A Nanobody on a MazG-like Helical Domain: Worked Steps in CDR3 and CDR2

A tryptophan in a loop of the target, flanked by a histidine and a lysine, is the most distinctive feature of this site. The target is the putative catalytic core domain of a bacterial MazG-type NTP pyrophosphohydrolase, and the binder is a nanobody. Every structure and every binding effect given here is computed from predicted models; nothing has been measured.

Target sequence: MSNTMFPINHALNGGDDCPTECGDWLSDVGAEIHANKLRHGWKVTTSEDWEDQHEIPAVLALIHSEVSEALEAFRKNDRANFEEELADIGIRLIGLSHGMGIDLKTAIFEKVRRNRVREYRHGGKRV

Starting nanobody: QVQLVESGGGLVQAGGSLRLSCTASGYEGVFDIMAWYRQAPGKERELVAAITKDGFAIYADSVKGRFTISRDNTKNTVSLQMDSLKPEDTAVYYCNALRKIKGDFGYESFWGQGTQVTVSS

Here is the predicted structure of the unmutated complex.
Amino acid sequence: MSNTMFPINHALNGGDDCPTECGDWLSDVGAEIHANKLRHGWKVTTSEDWEDQHEIPAVLALIHSEVSEALEAFRKNDRANFEEELADIGIRLIGLSHGMGIDLKTAIFEKVRRNRVREYRHGGKRV
Amino acid sequence: QVQLVESGGGLVQAGGSLRLSCTASGYEGVFDIMAWYRQAPGKERELVAAITKDGFAIYADSVKGRFTISRDNTKNTVSLQMDSLKPEDTAVYYCNALRKIKGDFGYESFWGQGTQVTVSS
């Protein structure tokens, strides 16, 4: 699957079709994360875990831990570790979304588009 | 072997206070998350509070303003100060600790045996 297009251009333009080679790289990355966790013998979050009062809270808490580590890297002026911790946040978020069957690409695009429309409503007259 | 041991549970009247404590042994590192869960009879286990190793705390809405989670990383201890207790806080309270797995994105979860908290009206 080609990924020569940036998804953000599609969302910001509010209607331009993403070329067929744009693909869904978030889903592809999610599948890779899923396969890696299974190969290493770890539990993968699924939609059934919505009924489990531990898995979802645990994964979300671990995302908080990665955010805290990113902040510490910034405080130490450690750019390389900061980038790694941002990647760790992304991996946990994408893995969670993929395992639960959430179409994260579409959710992000719709949210970005909605926020842009709201901004335009406020940009000319609100004072 | 990682072992988590809770203490501090008991019977208390509504409006009273209890302090739960949980000490981890068999691990020399710092857990990424320490947390308290509770399970009332006939209900599902629910998260009460969690705290990162840097001290960022997360609370269930039902306990905000009444409960305070804290941890001491040098002793591998997590505590839950429970104030203004209500009969609906009656449950078995479980200590939980999470450890990230080096080199991938799994985690290990460890549980205590639980301590009973009973709040009489």

The tryptophan is W42. Around it, the site offers H40 and H54, a greasy patch at A58 and L62, the polar pair H64 and S68, and a charged stretch with E66, E69 and R92. In each step, replacements are made on the current lead, which at first is the starting nanobody.

Problem. Two CDR3 residues change together: D to Y at position 104 and S to E at position 109. Is this a neutral change as far as binding goes?

Solution. No, it is predicted to be strongly detrimental, and the current lead stays. In the lead, D104 hydrogen-bonds to target H40 and W42 and rests against W42, while S109 hydrogen-bonds to H54. The variant has no reliable modelled placement, so its new contacts cannot be read. Losing small polar partners may contribute, but the pair does not show which replacement does the harm.

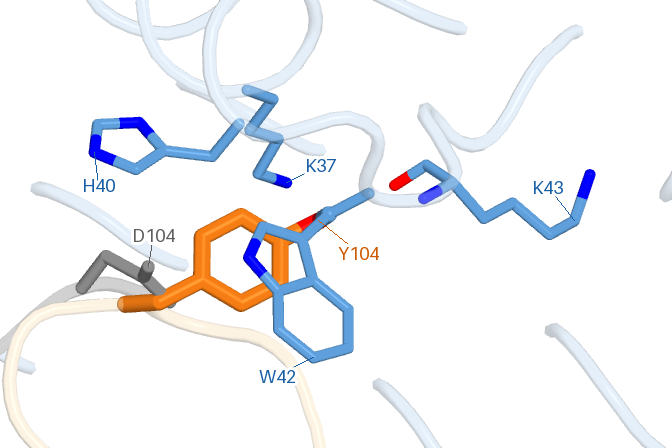
Close-up of D to Y at position 104, old side chain gray and new one orange, with target residues K37, H40, W42 and K43 in blue. Only one of the repeated predictions is pictured each time, with dashes for its possible hydrogen bonds; only those that persist from model to model count as bonds in the text.

Problem. K becomes E at position 100, in the middle of CDR3, reversing the charge. Is binding to the target preserved?

Solution. Yes, it is predicted to be essentially preserved, though with no gain, so the current lead stays. K100 forms salt bridges with target E66 and E69 and lies along L62, E66 and R92. E100 sits near those same acids, now with like charge, but pairs with R92 instead. A plausible reading is that the new salt bridge offsets the lost ones, since this part of the target carries both charges.

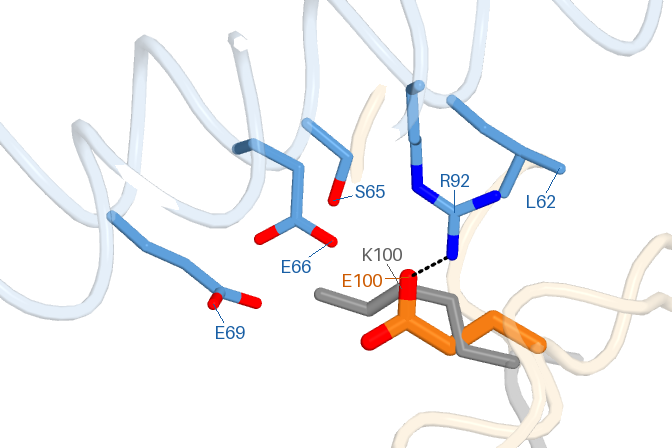
Close-up of K to E at position 100, with target residues L62, S65, E66, E69 and R92.

Problem. Comment on whether F to T at position 56, in CDR2, together with K to H at position 100, favours or disfavours binding to the target.

Solution. The pair strongly disfavours binding in the prediction, and the current lead stays. F56 lies against target H64, and K100 holds its salt bridges to E66 and E69. The model finds no dependable pose for the variant. Histidine carries a full positive charge less readily than lysine, which may weaken the pairing with the acids, but the loss cannot be assigned to either position.

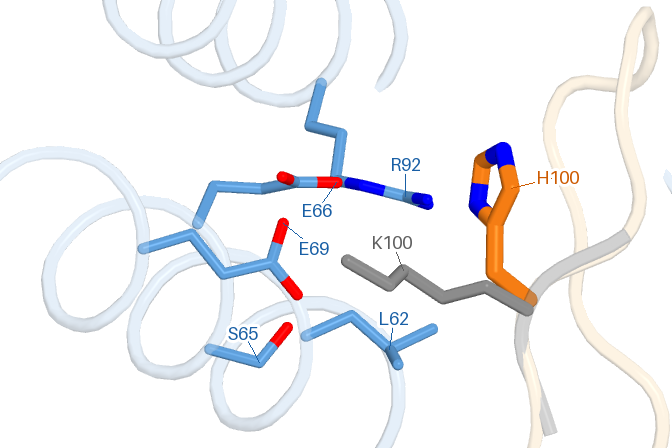
The K to H replacement at position 100, laid onto the earlier design's pose, with target residues L62, S65, E66, E69 and R92.

Problem. I would be grateful to learn whether L to Y at position 98, near the start of CDR3, is expected to keep, gain or lose binding to the target.

Solution. It is likely to lose binding, and by a large margin, so the current lead stays. L98 nestles against target A58 and L62, a purely hydrophobic contact. With Y98 the prediction yields no trustworthy pose. The likeliest reason is size: a bulky ring may not fit where leucine does.

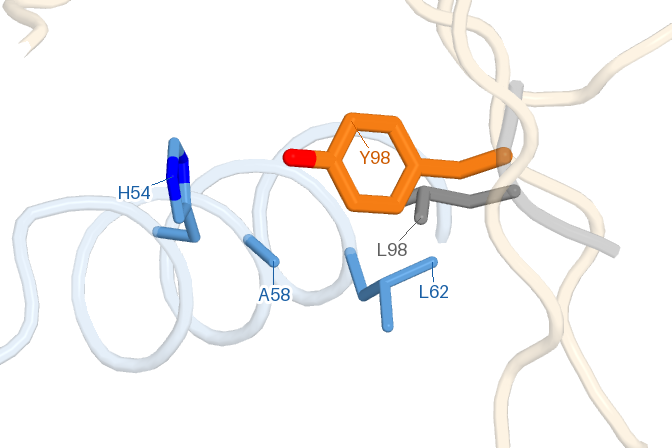
Close-up of L to Y at position 98, with target residues H54, A58 and L62.

Problem. D to W at position 104 and Y to L at position 107 are made together in CDR3. Is the double replacement neutral for binding?

Solution. No, it is predicted to be far worse, and the current lead stays. D104 gives up its hydrogen bonds to target H40 and W42. Y107 gives up a hydrogen bond to E55, which leucine has no polar group to replace, along with its ring's contact with A58 and L62. No confident placement emerges, and the step does not separate the two effects.

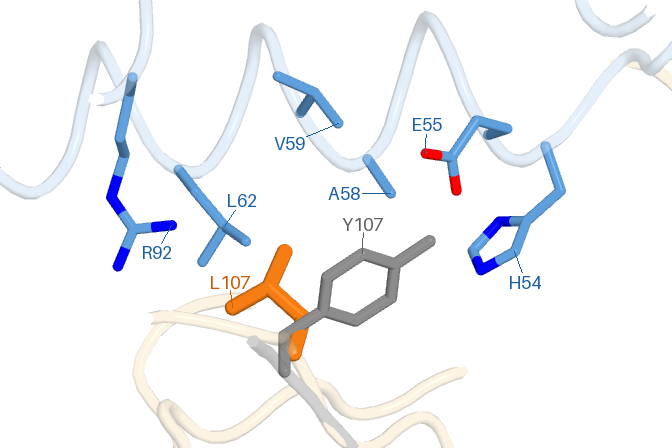
The Y to L replacement at position 107, laid onto the earlier design's pose, with target residues H54, E55, A58, V59, L62 and R92.

Problem. Position 98 is tried again, this time with L to I. Is binding to the target preserved?

Solution. Yes, binding is predicted to be about the same, and the current lead stays. I98 keeps the contacts with target A58 and L62 and also touches H54. Leucine and isoleucine are equally greasy and nearly equal in size, which probably explains why so little changes.

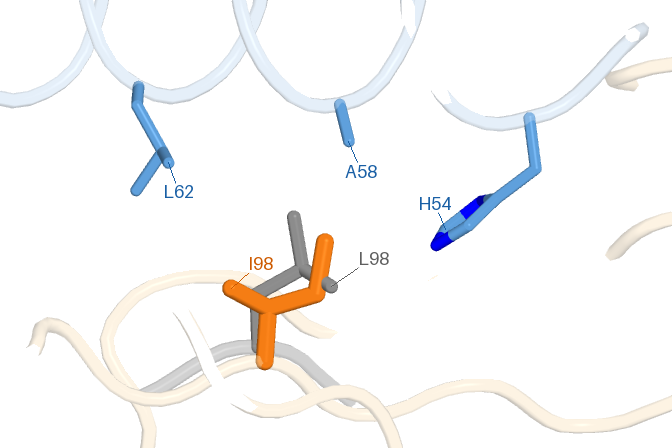
Close-up of L to I at position 98, with target residues H54, A58 and L62.

Problem. Comment on whether T to Y at position 52, in CDR2, favours or disfavours binding to the target.

Solution. It strongly disfavours binding in the prediction, and the current lead stays. T52 is a small side chain resting on target H64. The tyrosine variant has no pose that can be relied on. Its much larger side chain may be too big for the space beside H64.

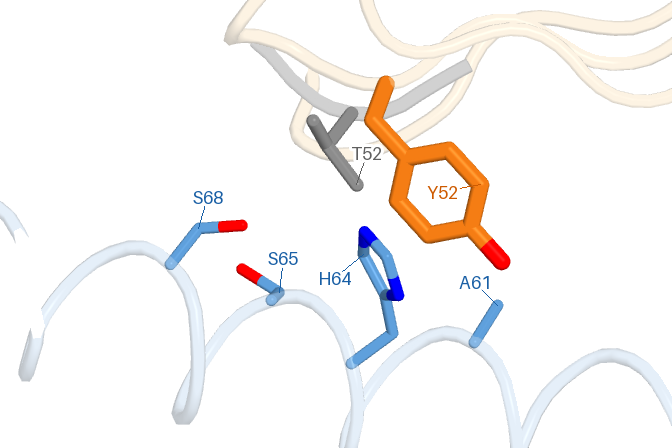
Close-up of T to Y at position 52, with target residues A61, H64, S65 and S68.

Problem. Two neighbours in CDR3 change at once: D to Y at position 104 and F to G at position 105. Is the variant expected to keep, gain or lose binding?

Solution. It is likely to gain binding, and it becomes the current lead. Y104 trades D104's hydrogen bonds for contact with target H40 and W42. G105 drops the phenylalanine's packing against D88, I91 and R92, but its backbone still hydrogen-bonds to R92 and now also to K37. Aromatic contact with W42 may help, though the step cannot divide the credit between the two replacements.

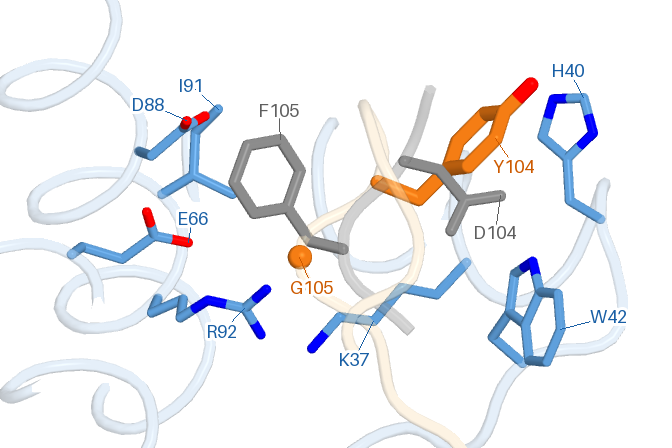
Close-up of D to Y at position 104 and F to G at position 105, with target residues K37, H40, W42, E66, D88, I91 and R92.

Problem. On this new lead, S becomes E at position 109, towards the end of CDR3. Is that a neutral change as far as binding goes?

Solution. Yes, it is predicted to be neutral, and the current lead stays. E109 keeps both the hydrogen bond and the contact that S109 makes with target H54. Elsewhere, K100 gains a hydrogen bond to S65, while Y107 loses its contact with A58 and E44 its contact with Q53. Both side chains can hydrogen-bond to H54, which may be why the exchange costs little here.

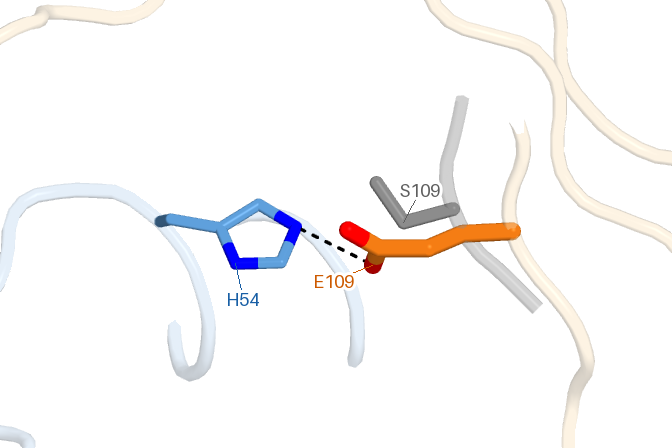
Close-up of S to E at position 109, with target residue H54.

Problem. F becomes S at position 56 in CDR2, a large ring giving way to a small polar group. Is binding to the target preserved?

Solution. It is preserved and improved, according to the prediction, and the variant becomes the current lead. F56 lies flat against target H64; S56 makes only faint contact with H64 and S68. On contacts alone a loss would seem more natural, so they do not explain the gain.

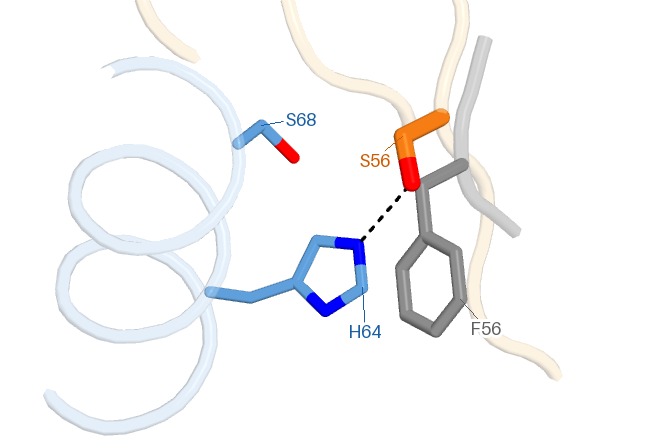
Close-up of F to S at position 56, with target residues H64 and S68.

Problem. Comment on whether D to G at position 54, in CDR2, combined with Y to F at position 107, in CDR3, favours or disfavours binding to the target.

Solution. The pair strongly disfavours binding in the prediction, and the current lead stays. D54 has only a marginal contact with target S68, and G54 has no lasting one. F107 still lies against E55, A58 and L62 but loses the hydrogen bond to E55, because phenylalanine lacks tyrosine's hydroxyl. That is a plausible cost, but the two changes are not separated here.

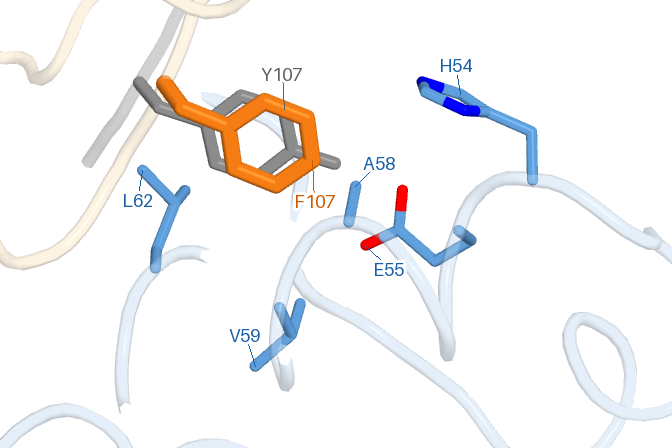
Close-up of Y to F at position 107, with target residues H54, E55, A58, V59 and L62.

Problem. I becomes Y at position 101 in CDR3. Is the variant expected to keep, gain or lose binding to the target?

Solution. It is likely to gain binding, and it becomes the current lead. Both I101 and Y101 rest on target W42, so the partner stays the same and only the side chain differs. An aromatic ring probably suits a tryptophan better than isoleucine does.

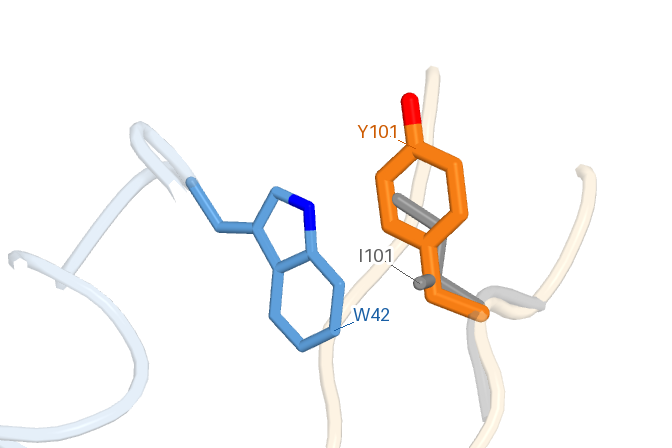
Close-up of I to Y at position 101, with target residue W42.

Problem. T to D at position 52, in CDR2, is paired with G to E at position 103, in CDR3. Is this a neutral change for binding?

Solution. No, it is predicted to be detrimental, and the current lead stays. D52 swaps T52's contacts with target H64 and S65 for a hydrogen bond to S68, and E103 comes to lie against W42, which G103 hardly reaches. Hydrogen bonds from Y37 to H54, E44 to Q53 and S56 to H64 disappear. Two added negative charges near an acid-bearing site may be unwelcome, but neither replacement is tested alone.

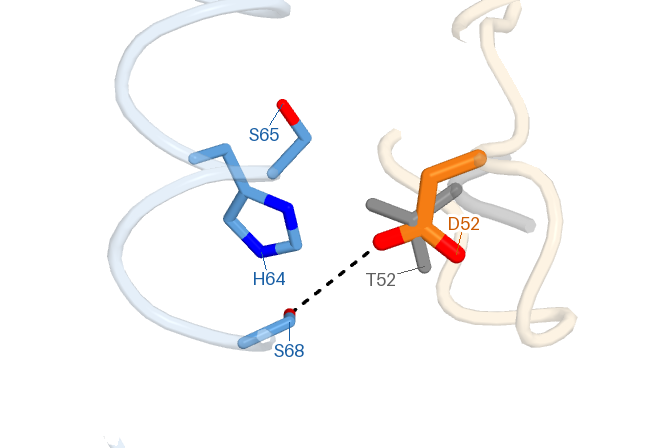
Close-up of T to D at position 52, with target residues H64, S65 and S68.

Problem. S to E at position 109 returns, now on a lead that also carries S56 and Y101. Is binding to the target preserved?

Solution. No, it is predicted to be much reduced, and the current lead stays. E109 still hydrogen-bonds to target H54 and also lies against it, but Y37 loses its hydrogen bond to H54 and E44 loses its bond to Q53. The larger, charged side chain may disturb these neighbours. Why the same replacement was tolerated on the earlier lead is not clear from the contacts.

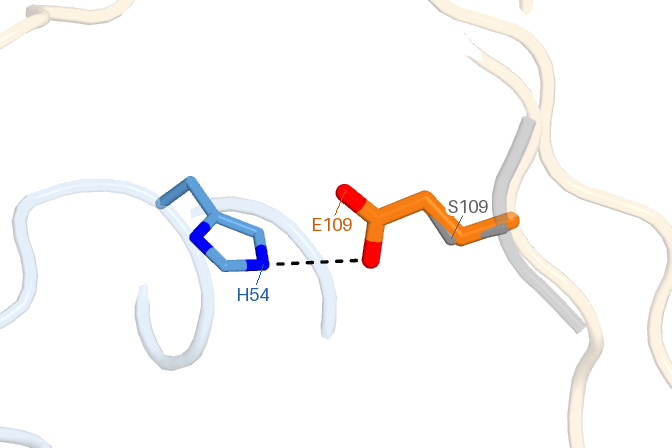
Close-up of S to E at position 109 on the later lead, with target residue H54.

Problem. Comment on whether K to R at position 100 together with G to S at position 105, both in CDR3, favours or disfavours binding to the target.

Solution. The pair strongly disfavours binding in the prediction, and the current lead stays. R100 keeps the salt bridge to target E66 but exchanges E69 for E85, and loses contact with L62 and R92. S105 keeps the backbone hydrogen bond to R92. S56 also loses its contacts with H64. Arginine's larger head group may settle differently among the acids, though the serine could share the blame.

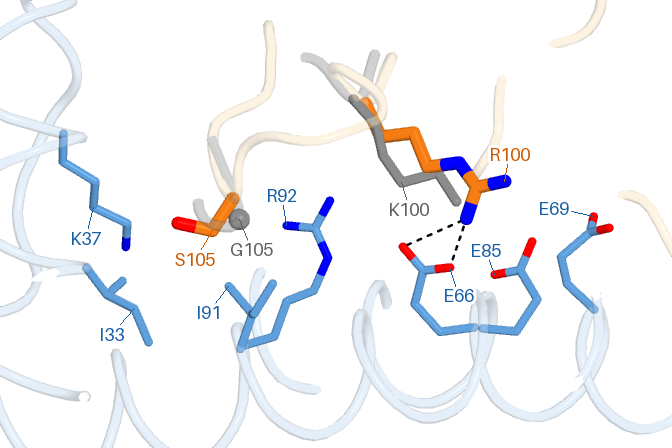
Close-up of K to R at position 100 and G to S at position 105, with target residues I33, K37, E66, E69, E85, I91 and R92.

Problem. Y becomes F at position 107, this time alone. Is the variant expected to keep, gain or lose binding to the target?

Solution. It is likely to lose binding, plainly though not drastically, and the current lead stays. F107 still lies against target A58 and L62 and adds V59, but the hydrogen bond to E55 and the contact with that residue are gone. Y104 also loses its contact with W42. With nothing else replaced, the missing hydroxyl is the likely source of the loss.

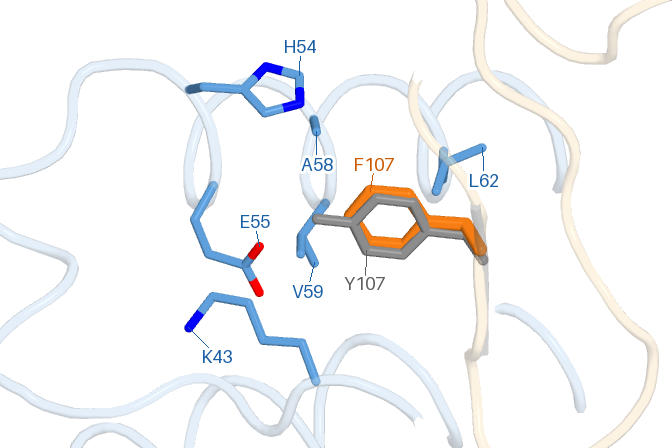
Close-up of Y to F at position 107, with target residues K43, H54, E55, A58, V59 and L62.

The best design overall is therefore the lead carrying S56, Y101, Y104 and G105. It is predicted to bind far better than the starting nanobody, with moderate confidence in the modelled interface.

Final nanobody: QVQLVESGGGLVQAGGSLRLSCTASGYEGVFDIMAWYRQAPGKERELVAAITKDGSAIYADSVKGRFTISRDNTKNTVSLQMDSLKPEDTAVYYCNALRKYKGYGGYESFWGQGTQVTVSS

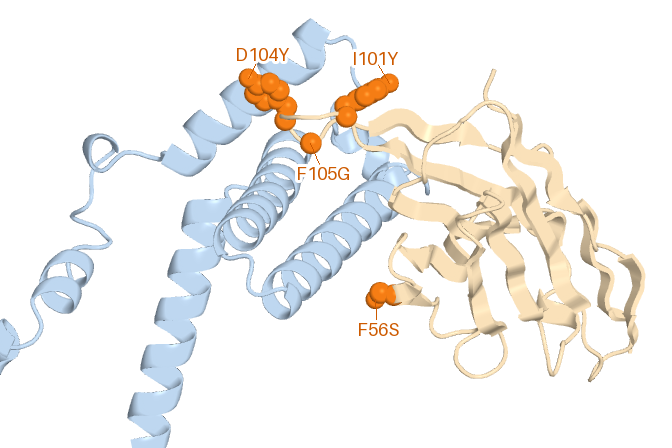
The whole final complex, target pale blue and binder pale orange, with the side chains that differ from the start shown as orange spheres.

What does this target want from a binder? Around W42, the predictions favour aromatic side chains. Y101 is supported on its own; Y104 is supported only together with G105, and both Y104 and W104 appear in failed pairs. At position 105, glycine serves well beside Y104, with its backbone bonded to R92.

Against A58 and L62, position 98 needs a mid-sized hydrophobic side chain: leucine or isoleucine, not tyrosine. Position 107 calls for tyrosine, whose ring covers the same patch while its hydroxyl reaches E55; phenylalanine alone is predicted to be worse.

Beside E66, E69 and R92, lysine at position 100 is the safe choice. Glutamate was tolerated in the starting design, while histidine and arginine appear only in failed pairs, so their own effects remain open.

Near H64, the predictions favour small side chains: threonine at position 52, where tyrosine is to be avoided and aspartate is doubtful, and serine at position 56. Threonine at 56 failed only alongside another change. Facing H54, serine at position 109 is preferred, because glutamate's effect depends on the rest of the design and is costly in the best one.